Biochemist: Which surface does this nanobody cover on D,D-heptose 1,7-bisphosphate phosphatase from Negativicutes?

The target is: MSQRAIFLDRDGVINVDHGYVSRPDEVEFIPGAREMIAELSRQGWLIFVVTNQSGVARGMYTEEDVQALHRWLNEEFAKAGGKVTEFFYCPHLLHAKVKKYDVDCVCRKPRPGMIIQALSKHRIAREDAFLIGDGERDVAAAERAGIRGFLFTGGNVQEFMHECVRDLQWN

The starting binder is: EVQLVESGGGLVQPGRSLTLSCAASGFNIDAFWMGWYRQAPGKQRELVAAIHQTSTFYADSVKGRFTISRDNAKNSIYLQMNSLRPEDTALYYCAAIPIGESPPPYWGQGTQVTVSS

Modelled complex:
């Protein structure tokens, strides 16, 4: 039995995308998100978040703010027994207001850099991983990394994850 | 302390080849996406090629002409540039690009490549 992994977009999959969410008091969880993470954690899956955070490059919040929010999210997941294994974020944007983030990077989705680094670091086979995202750039990043990508369009994300597992025939 | 040192730039005629080298110290290149960027006068810096283990990325403008590679024993990356064109003229930078909760990319000082007849 190989190690299974899921990649999740943050905004629109874990929390409602209110635009440039950066503080705990701005988080509204997508229905089923916390339950999904808890269920998969109990099953021993590796769980990754891969998120574009151009708000850093735009000067709206800092990397420290992103990191603090991600720590807070894992505290919230822990209340139900869940844990994200590792968060990956891209703070870059071409022509950015904050010049140190004006970087033509490998990590901003639809480029696959965050996904590939996680697969490599954790030695996960591509056939043992898939992605759930809410945008075409997420699915494209997954495909370019060589894993399946599924487009979430609303509703309960835990129920959607079960549909993805059935489609993959992972039962 | 982290250092990235580029070498191998120079003046070459169109159609010729060059190999750029980047030696890293202070960290293990295996842990990062490593990349080559270039910046021509008056233009923005652009990503040319990147590598992480066996995965590679190439800008469309260099696909089929440039090859990025690495040598973990020498903690170095290389850029083989074939069929050079005048528009490849730029200052070429080596970079380490940490992803996730890591600090901003590390940059080298750059090595000049000039392609002219």
């Amino acid at each position: 039995m190989s190690q299974r992994a899921i990649f999740l977009d943050r905004d629109g999959v874990i929390n409602v995308d209110h635009g440039y969410v950066s503080r705990p008091d701005e988080v509204e969880f997508i229905p089923g998100a916390r339950e999904m993470i808890a269920e998969l954690s109990r099953q021993g899956w590796l769980i990754f978040v891969v998120t574009n955070q151009s708000g850093v490059a735009r000067g709206m919040y800092t990397e420290e703010d992103v990191q603090a929010l991600h720590r807070w999210l894992n505290e919230e997941f822990a209340k139900a027994g869940g844990k994200v294994t590792e968060f990956f974020y891209c703070p870059h944007l071409l022509h950015a207001k904050v010049k140190k983030y004006d970087v033509d990077c490998v990590c901003r989705k639809p480029r696959p850099g965050m996904i590939i680094q996680a697969l490599s670091k954790h030695r996960i086979a591509r056939e043992d991983a898939f992605l759930i995202g809410d945008g075409e750039r997420d699915v494209a990043a997954a495909e370019r990394a060589g894993i399946r990508g599924f487009l979430f369009t609303g509703g309960n994300v835990q129920e959607f994850m079960h549909e993805c597992v059935r489609d993959l025939q992972w039962n | 302390e982290v250092q990235l040192v580029e070498s191998g730039g120079g003046l070459v005629q169109p159609g010729r080849s060059l190999t750029l080298s980047c030696a890293a110290s202070g960290f293990n290149i295996d842990a990062f996406w490593m990349g080559w960027y270039r910046q021509a006068p008056g233009k923005q810096r652009e990503l040319v090629a990147a590598i992480h283990q066996t995965s590679t990325f190439y800008a469309d403008s260099v696909k089929g002409r440039f090859t990025i590679s690495r040598d973990n024993a020498k903690n170095s990356i290389y850029l083989q540039m074939n069929s050079l064109r005048p528009e490849d003229t730029a200052l070429y930078y080596c970079a380490a690009i940490p992803i996730g909760e890591s600090p901003p990319p590390y940059w080298g000082q750059g090595t000049q490549v000039t392609v002219s007849s």

Structural biologist: Mainly a loop carrying Asp104, Val106 and Cys107, and a helix bearing Gly113, Ile116 and Ser120. The binder's Trp33 and Ile99 span both. Numbering is sequential along each chain. All structures and outcomes here are computed, not measured.

Biochemist: Can H52L with I97L be regarded as beneficial?

Structural biologist: Yes, predicted binding improves, and this variant becomes the baseline. In CDR2, Leu52 gives up histidine's hydrogen bond to target Ser120 but lies against Ile116 and Gln117. In CDR3, Leu97 reaches target Val106, where isoleucine had no lasting contact. Either mutation may help by burying nonpolar surface.

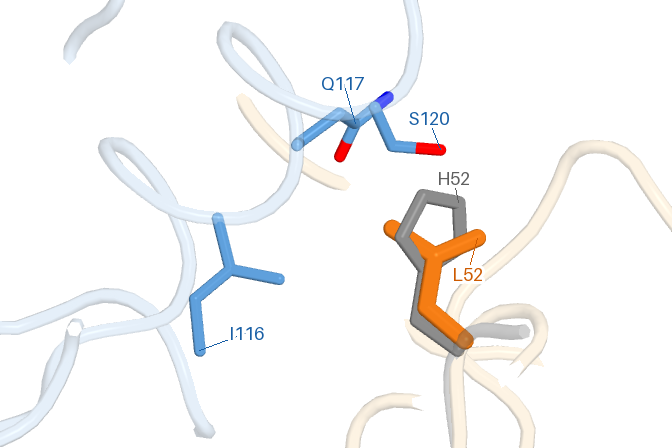
H52L beside target Ile116, Gln117 and Ser120, with the old side chain gray, the new one orange and target residues blue. Only one of the repeated predictions is pictured each time, with dashes for its possible hydrogen bonds; the text follows the consensus of the predictions, so the two can differ.

Biochemist: Does A31G with L97Y leave binding unchanged?

Structural biologist: No, predicted binding goes down. Gly31 loses a faint contact with target Gln117, while Tyr97 meets target Cys105 and Val106. Binder Ile99 leaves target Cys107 and Gly113, and binder Gly100 loses its backbone hydrogen bond to target Tyr89. The bulky ring may displace CDR3.

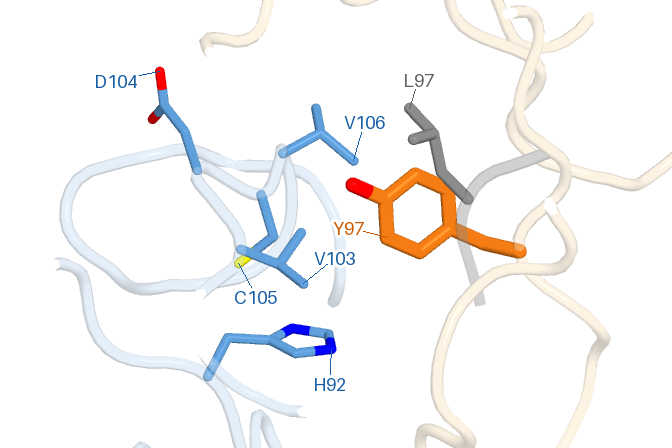
L97Y near target Asp104, Cys105 and Val106.

Biochemist: Suppose L52T and G100K were present. Would this be a poorer binder?

Structural biologist: Yes, it is predicted to be far poorer. The variant cannot be placed reliably on the target, so contacts offer no explanation. Threonine might cover the helix less well, or lysine might disturb the backbone bond to target Tyr89.

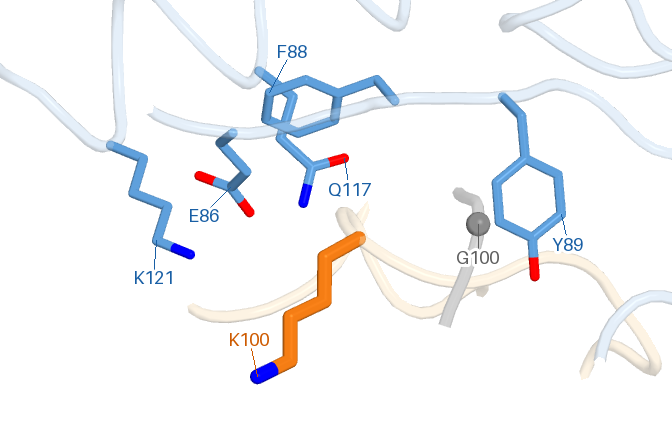
G100K, overlaid on the earlier design's pose, near target Tyr89, Gln117 and Lys121.

Biochemist: Are S55D and E101T beneficial together?

Structural biologist: Yes, modelled binding improves, and both join the baseline. Asp55 stays against target Ile116 and turns serine's hydrogen bond with Arg126 into a salt bridge. Thr101 grazes target Glu63 instead of Gln67 and Tyr89, and binder Gln53 loses its hydrogen bond to target Ser120. Adding negative charge beside arginine and removing it near glutamate could each help.

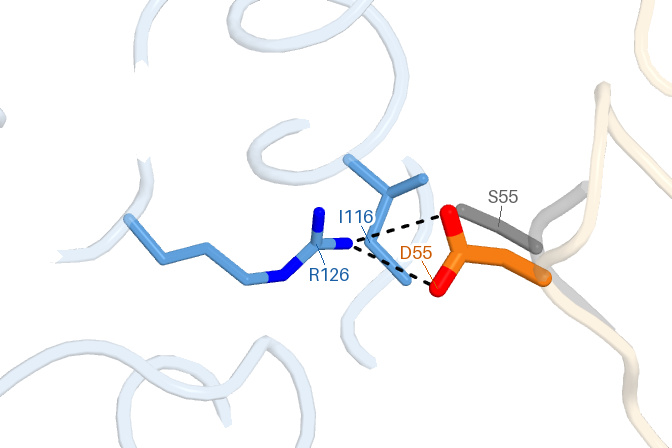
S55D beside target Ile116 and Arg126.

Biochemist: Does G100I leave binding unchanged?

Structural biologist: No, computed binding falls. Glycine's backbone hydrogen bonds to target Tyr89 disappear, and isoleucine only brushes Gln117. The loop probably needs glycine's flexibility to present its backbone there.

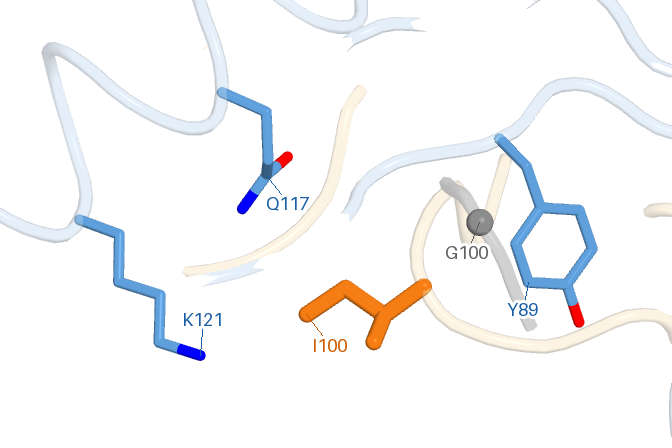
G100I near target Tyr89, Gln117 and Lys121.

Biochemist: Suppose D55Y and P103E were present. Would binding suffer?

Structural biologist: No, it is predicted to be about as good, and the baseline stands. Tyr55 rests on target Ile116 and Arg126 without the salt bridge, and binder Glu103, like the proline, finds no stable partner. Binder Gln53 regains its bond to target Ser120, and Ile99 reaches target Val106. These gains may offset the lost charge pair.

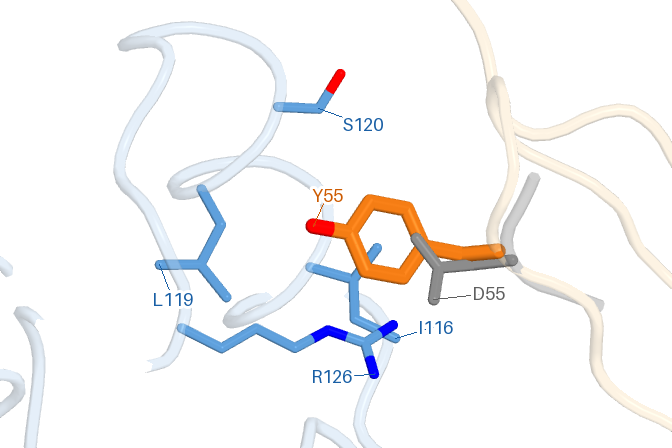
D55Y beside target Ile116, Ser120 and Arg126.

Biochemist: Can T101F be regarded as beneficial?

Structural biologist: No, it is inconsequential in the prediction and is not kept. Phenylalanine trades a glancing contact with target Glu63 for packing against Gln117, a polar partner that may offer the ring little.

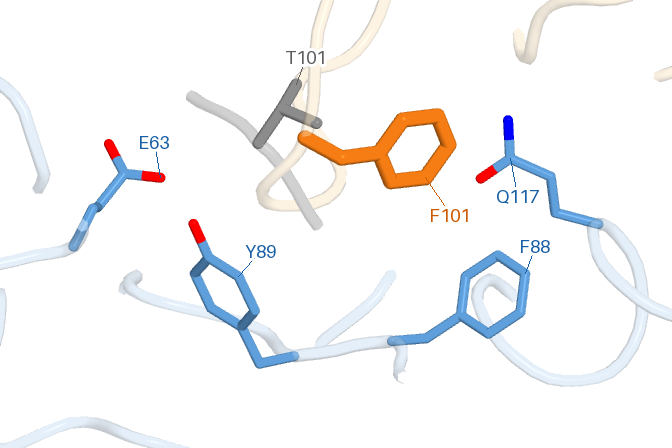
T101F near target Glu63, Tyr89 and Gln117.

Biochemist: Does Q53G leave binding unchanged?

Structural biologist: Yes, predicted binding is essentially unchanged, and the baseline stays. Gln53 only skims target Ser120 by now, so losing that contact apparently costs little.

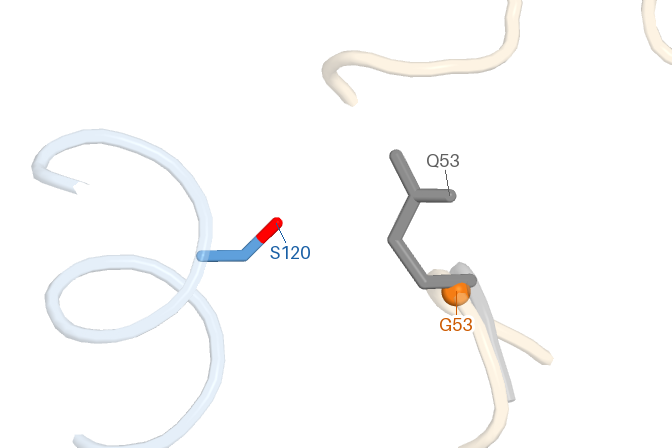
Q53G near target Ser120.

Biochemist: Suppose P104T were present. Would this be a poorer binder?

Structural biologist: No, a better one by prediction, and it becomes the baseline. Proline had no lasting contact, whereas Thr104 lies against target Lys100. Binder Pro103 now meets target Tyr89 and Pro91, and binder Thr101 hydrogen-bonds through its backbone to target Gln67. Removing a rigid proline may let CDR3 settle onto the surface.

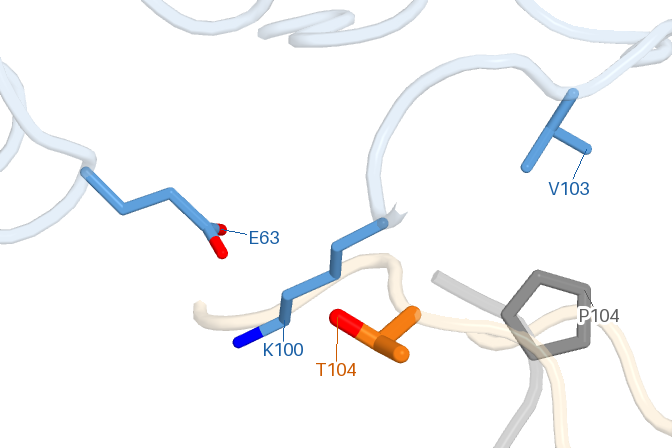
P104T near target Glu63, Lys100 and Val103.

Biochemist: Is I99L with S102T beneficial?

Structural biologist: No, it is predicted to be detrimental. Leu99 keeps target Cys107 and Met114 but exchanges Gly113 for Gln117. Thr102 loses serine's light contacts with target Glu63, Gln67 and Tyr89. Either mutation could be responsible.

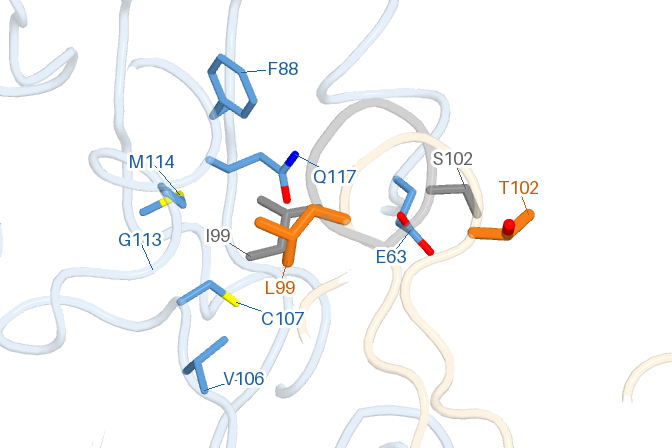
I99L and S102T near target Glu63, Cys107, Met114 and Gln117.

Biochemist: Does I99L with P103I leave binding unchanged?

Structural biologist: No, modelled binding goes down. Leu99 touches target Cys107 and Gln117 but loses Gly113 and Met114. Ile103 keeps proline's contacts and adds packing against target Glu63 and His92. Those additions may not repay a looser fit at position 99 or the loss of proline's stiffness.

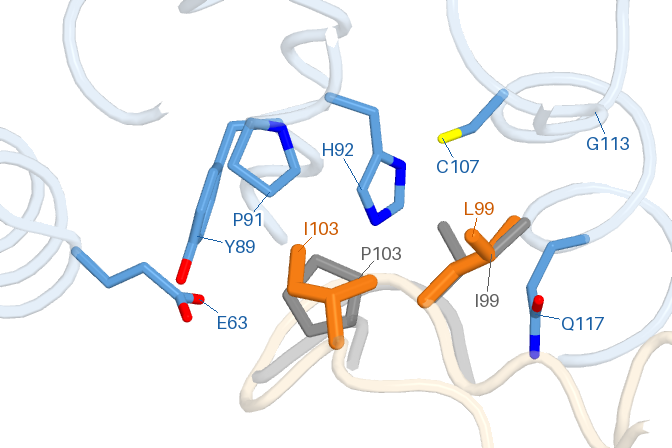
I99L and P103I near target Tyr89, Pro91, His92 and Cys107.

Biochemist: Suppose L52F and F57W were present. Would binding be poorer?

Structural biologist: Yes, far poorer in the prediction. Phe52 loses target Ile116, while Trp57 simply retains target Arg111. Binder Gln53 regains its bond to target Ser120, but binder Ala31 and Thr101 lose backbone bonds to target Gln117 and Gln67, respectively. The extra bulk may shift the whole binder.

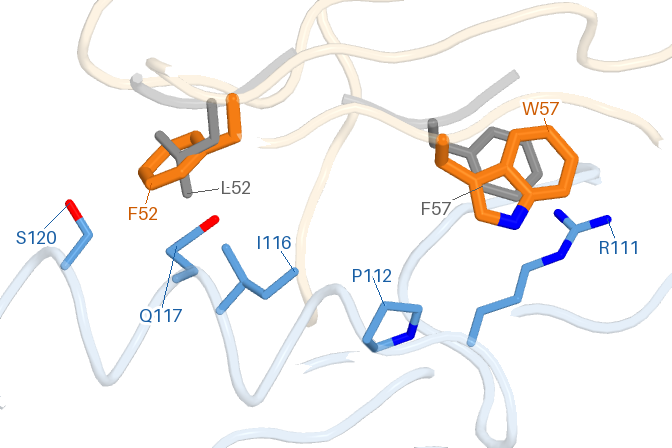
L52F and F57W beside target Arg111, Ile116, Gln117 and Ser120.

Biochemist: Can N28T with I99L be regarded as beneficial?

Structural biologist: No, computed binding is about the same, and neither is kept. Position 28 has no stable contact either way. Leu99 here retains target Cys107, Gly113 and Met114 and adds Gln117, though binder Pro103 loses its backbone bond to target His92. Leucine thus seems tolerable, suggesting that its earlier setbacks depend on the accompanying mutations.

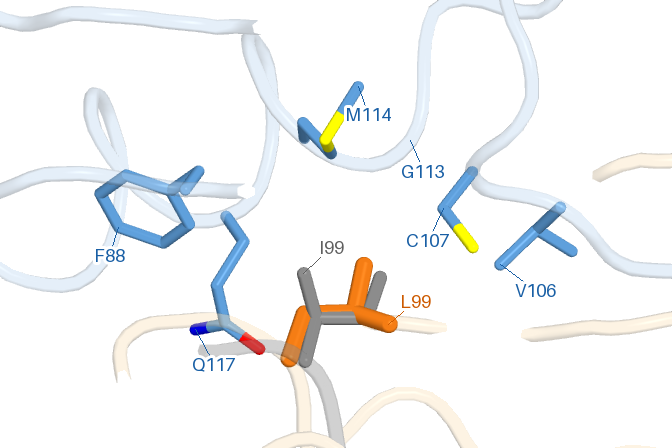
I99L beside target Cys107, Gly113, Met114 and Gln117.

Biochemist: Does A50F with P103W leave binding unchanged?

Structural biologist: No, predicted binding drops sharply. Phe50 presses on target Val106, which alanine only grazed. Trp103 leaves target Pro91 and reaches Val106, Cys107, Met114 and Gln117. Binder Trp33 loses target Val106 and its hydrogen bond to Gly113, and binder Ala31 loses its bond to target Gln117. The new rings may crowd Trp33 out.

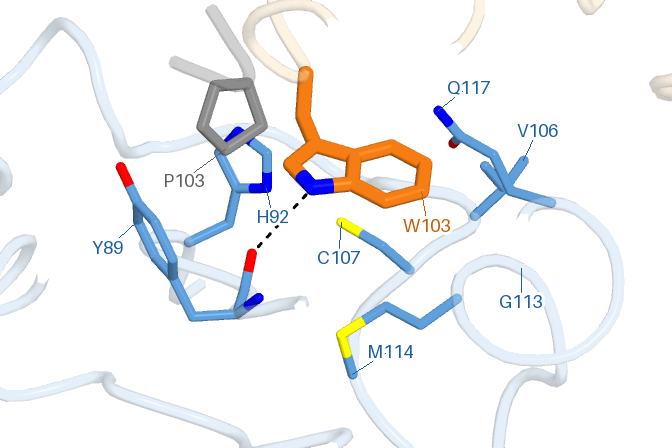
P103W near target Tyr89, His92, Val106 and Met114.

Biochemist: Suppose A31L and P103W were present. Would this be a poorer binder?

Structural biologist: Yes, it is expected to be poorer. Leu31 loses the backbone bond to target Gln117. Trp103 keeps target Pro91 and His92 but not Tyr89, and binder Ile99 comes away from target Gly113 and Met114. Either larger side chain could be disturbing the fit.

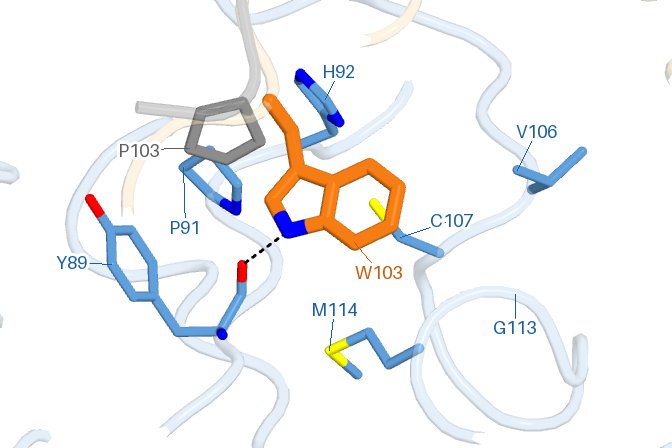
P103W near target Tyr89, Pro91 and His92.

Biochemist: Is W33I with T101I beneficial?

Structural biologist: No, it is predicted to be strongly detrimental. Ile33 gains target Gln117 but loses Ile116 and cannot supply tryptophan's hydrogen bond to the Gly113 backbone. Ile101 touches target Gln67 without threonine's backbone bonds to Gln67 and Tyr89. Binder Ala31 and Ile99 lose contacts too, so the damage appears to spread.

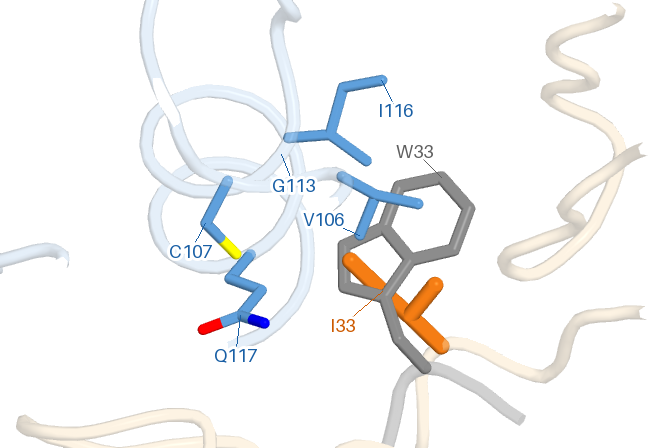
W33I beside target Val106, Gly113, Ile116 and Gln117.

Biochemist: Which design is best overall?

Structural biologist: The one carrying H52L, S55D, I97L, E101T and P104T. It is predicted to bind far better than the start, with a confidently modelled interface.

Its sequence is: EVQLVESGGGLVQPGRSLTLSCAASGFNIDAFWMGWYRQAPGKQRELVAAILQTDTFYADSVKGRFTISRDNAKNSIYLQMNSLRPEDTALYYCAALPIGTSPTPYWGQGTQVTVSS

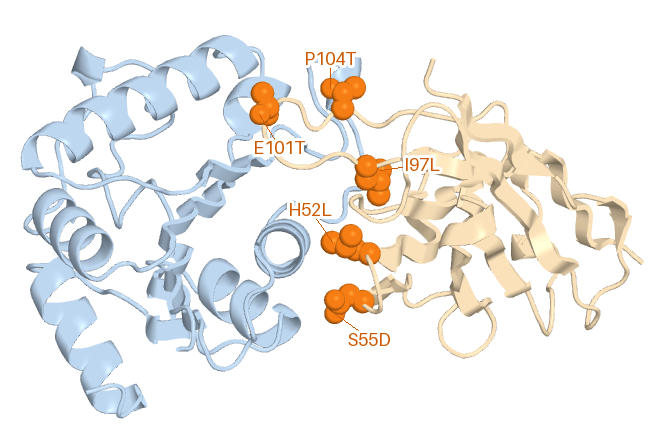
The final complex, with the target pale blue, the binder pale orange and mutated side chains as orange spheres.

Biochemist: What does this target want from a binder?

Structural biologist: The predictions favor a snug nonpolar core, with binder Trp33, Leu52, Leu97 and Ile99 covering target Val106, Cys107 and the helix around Ile116, and Trp33 also donating a hydrogen bond. Framework Tyr37 and Leu47 hold target Asp104, though neither is varied. Binder Asp55 complements target Arg126, where tyrosine may also serve. In CDR3, they favor Gly100, Thr101, Pro103 and Thr104, which appear to position the backbone for hydrogen bonding.

They argue against replacing Gly100. They also disfavor variants that shrink Trp33 or bring larger aromatic side chains to binder positions 50, 52, 57, 97 or 103, although those mutations all come in pairs, so their individual costs remain uncertain.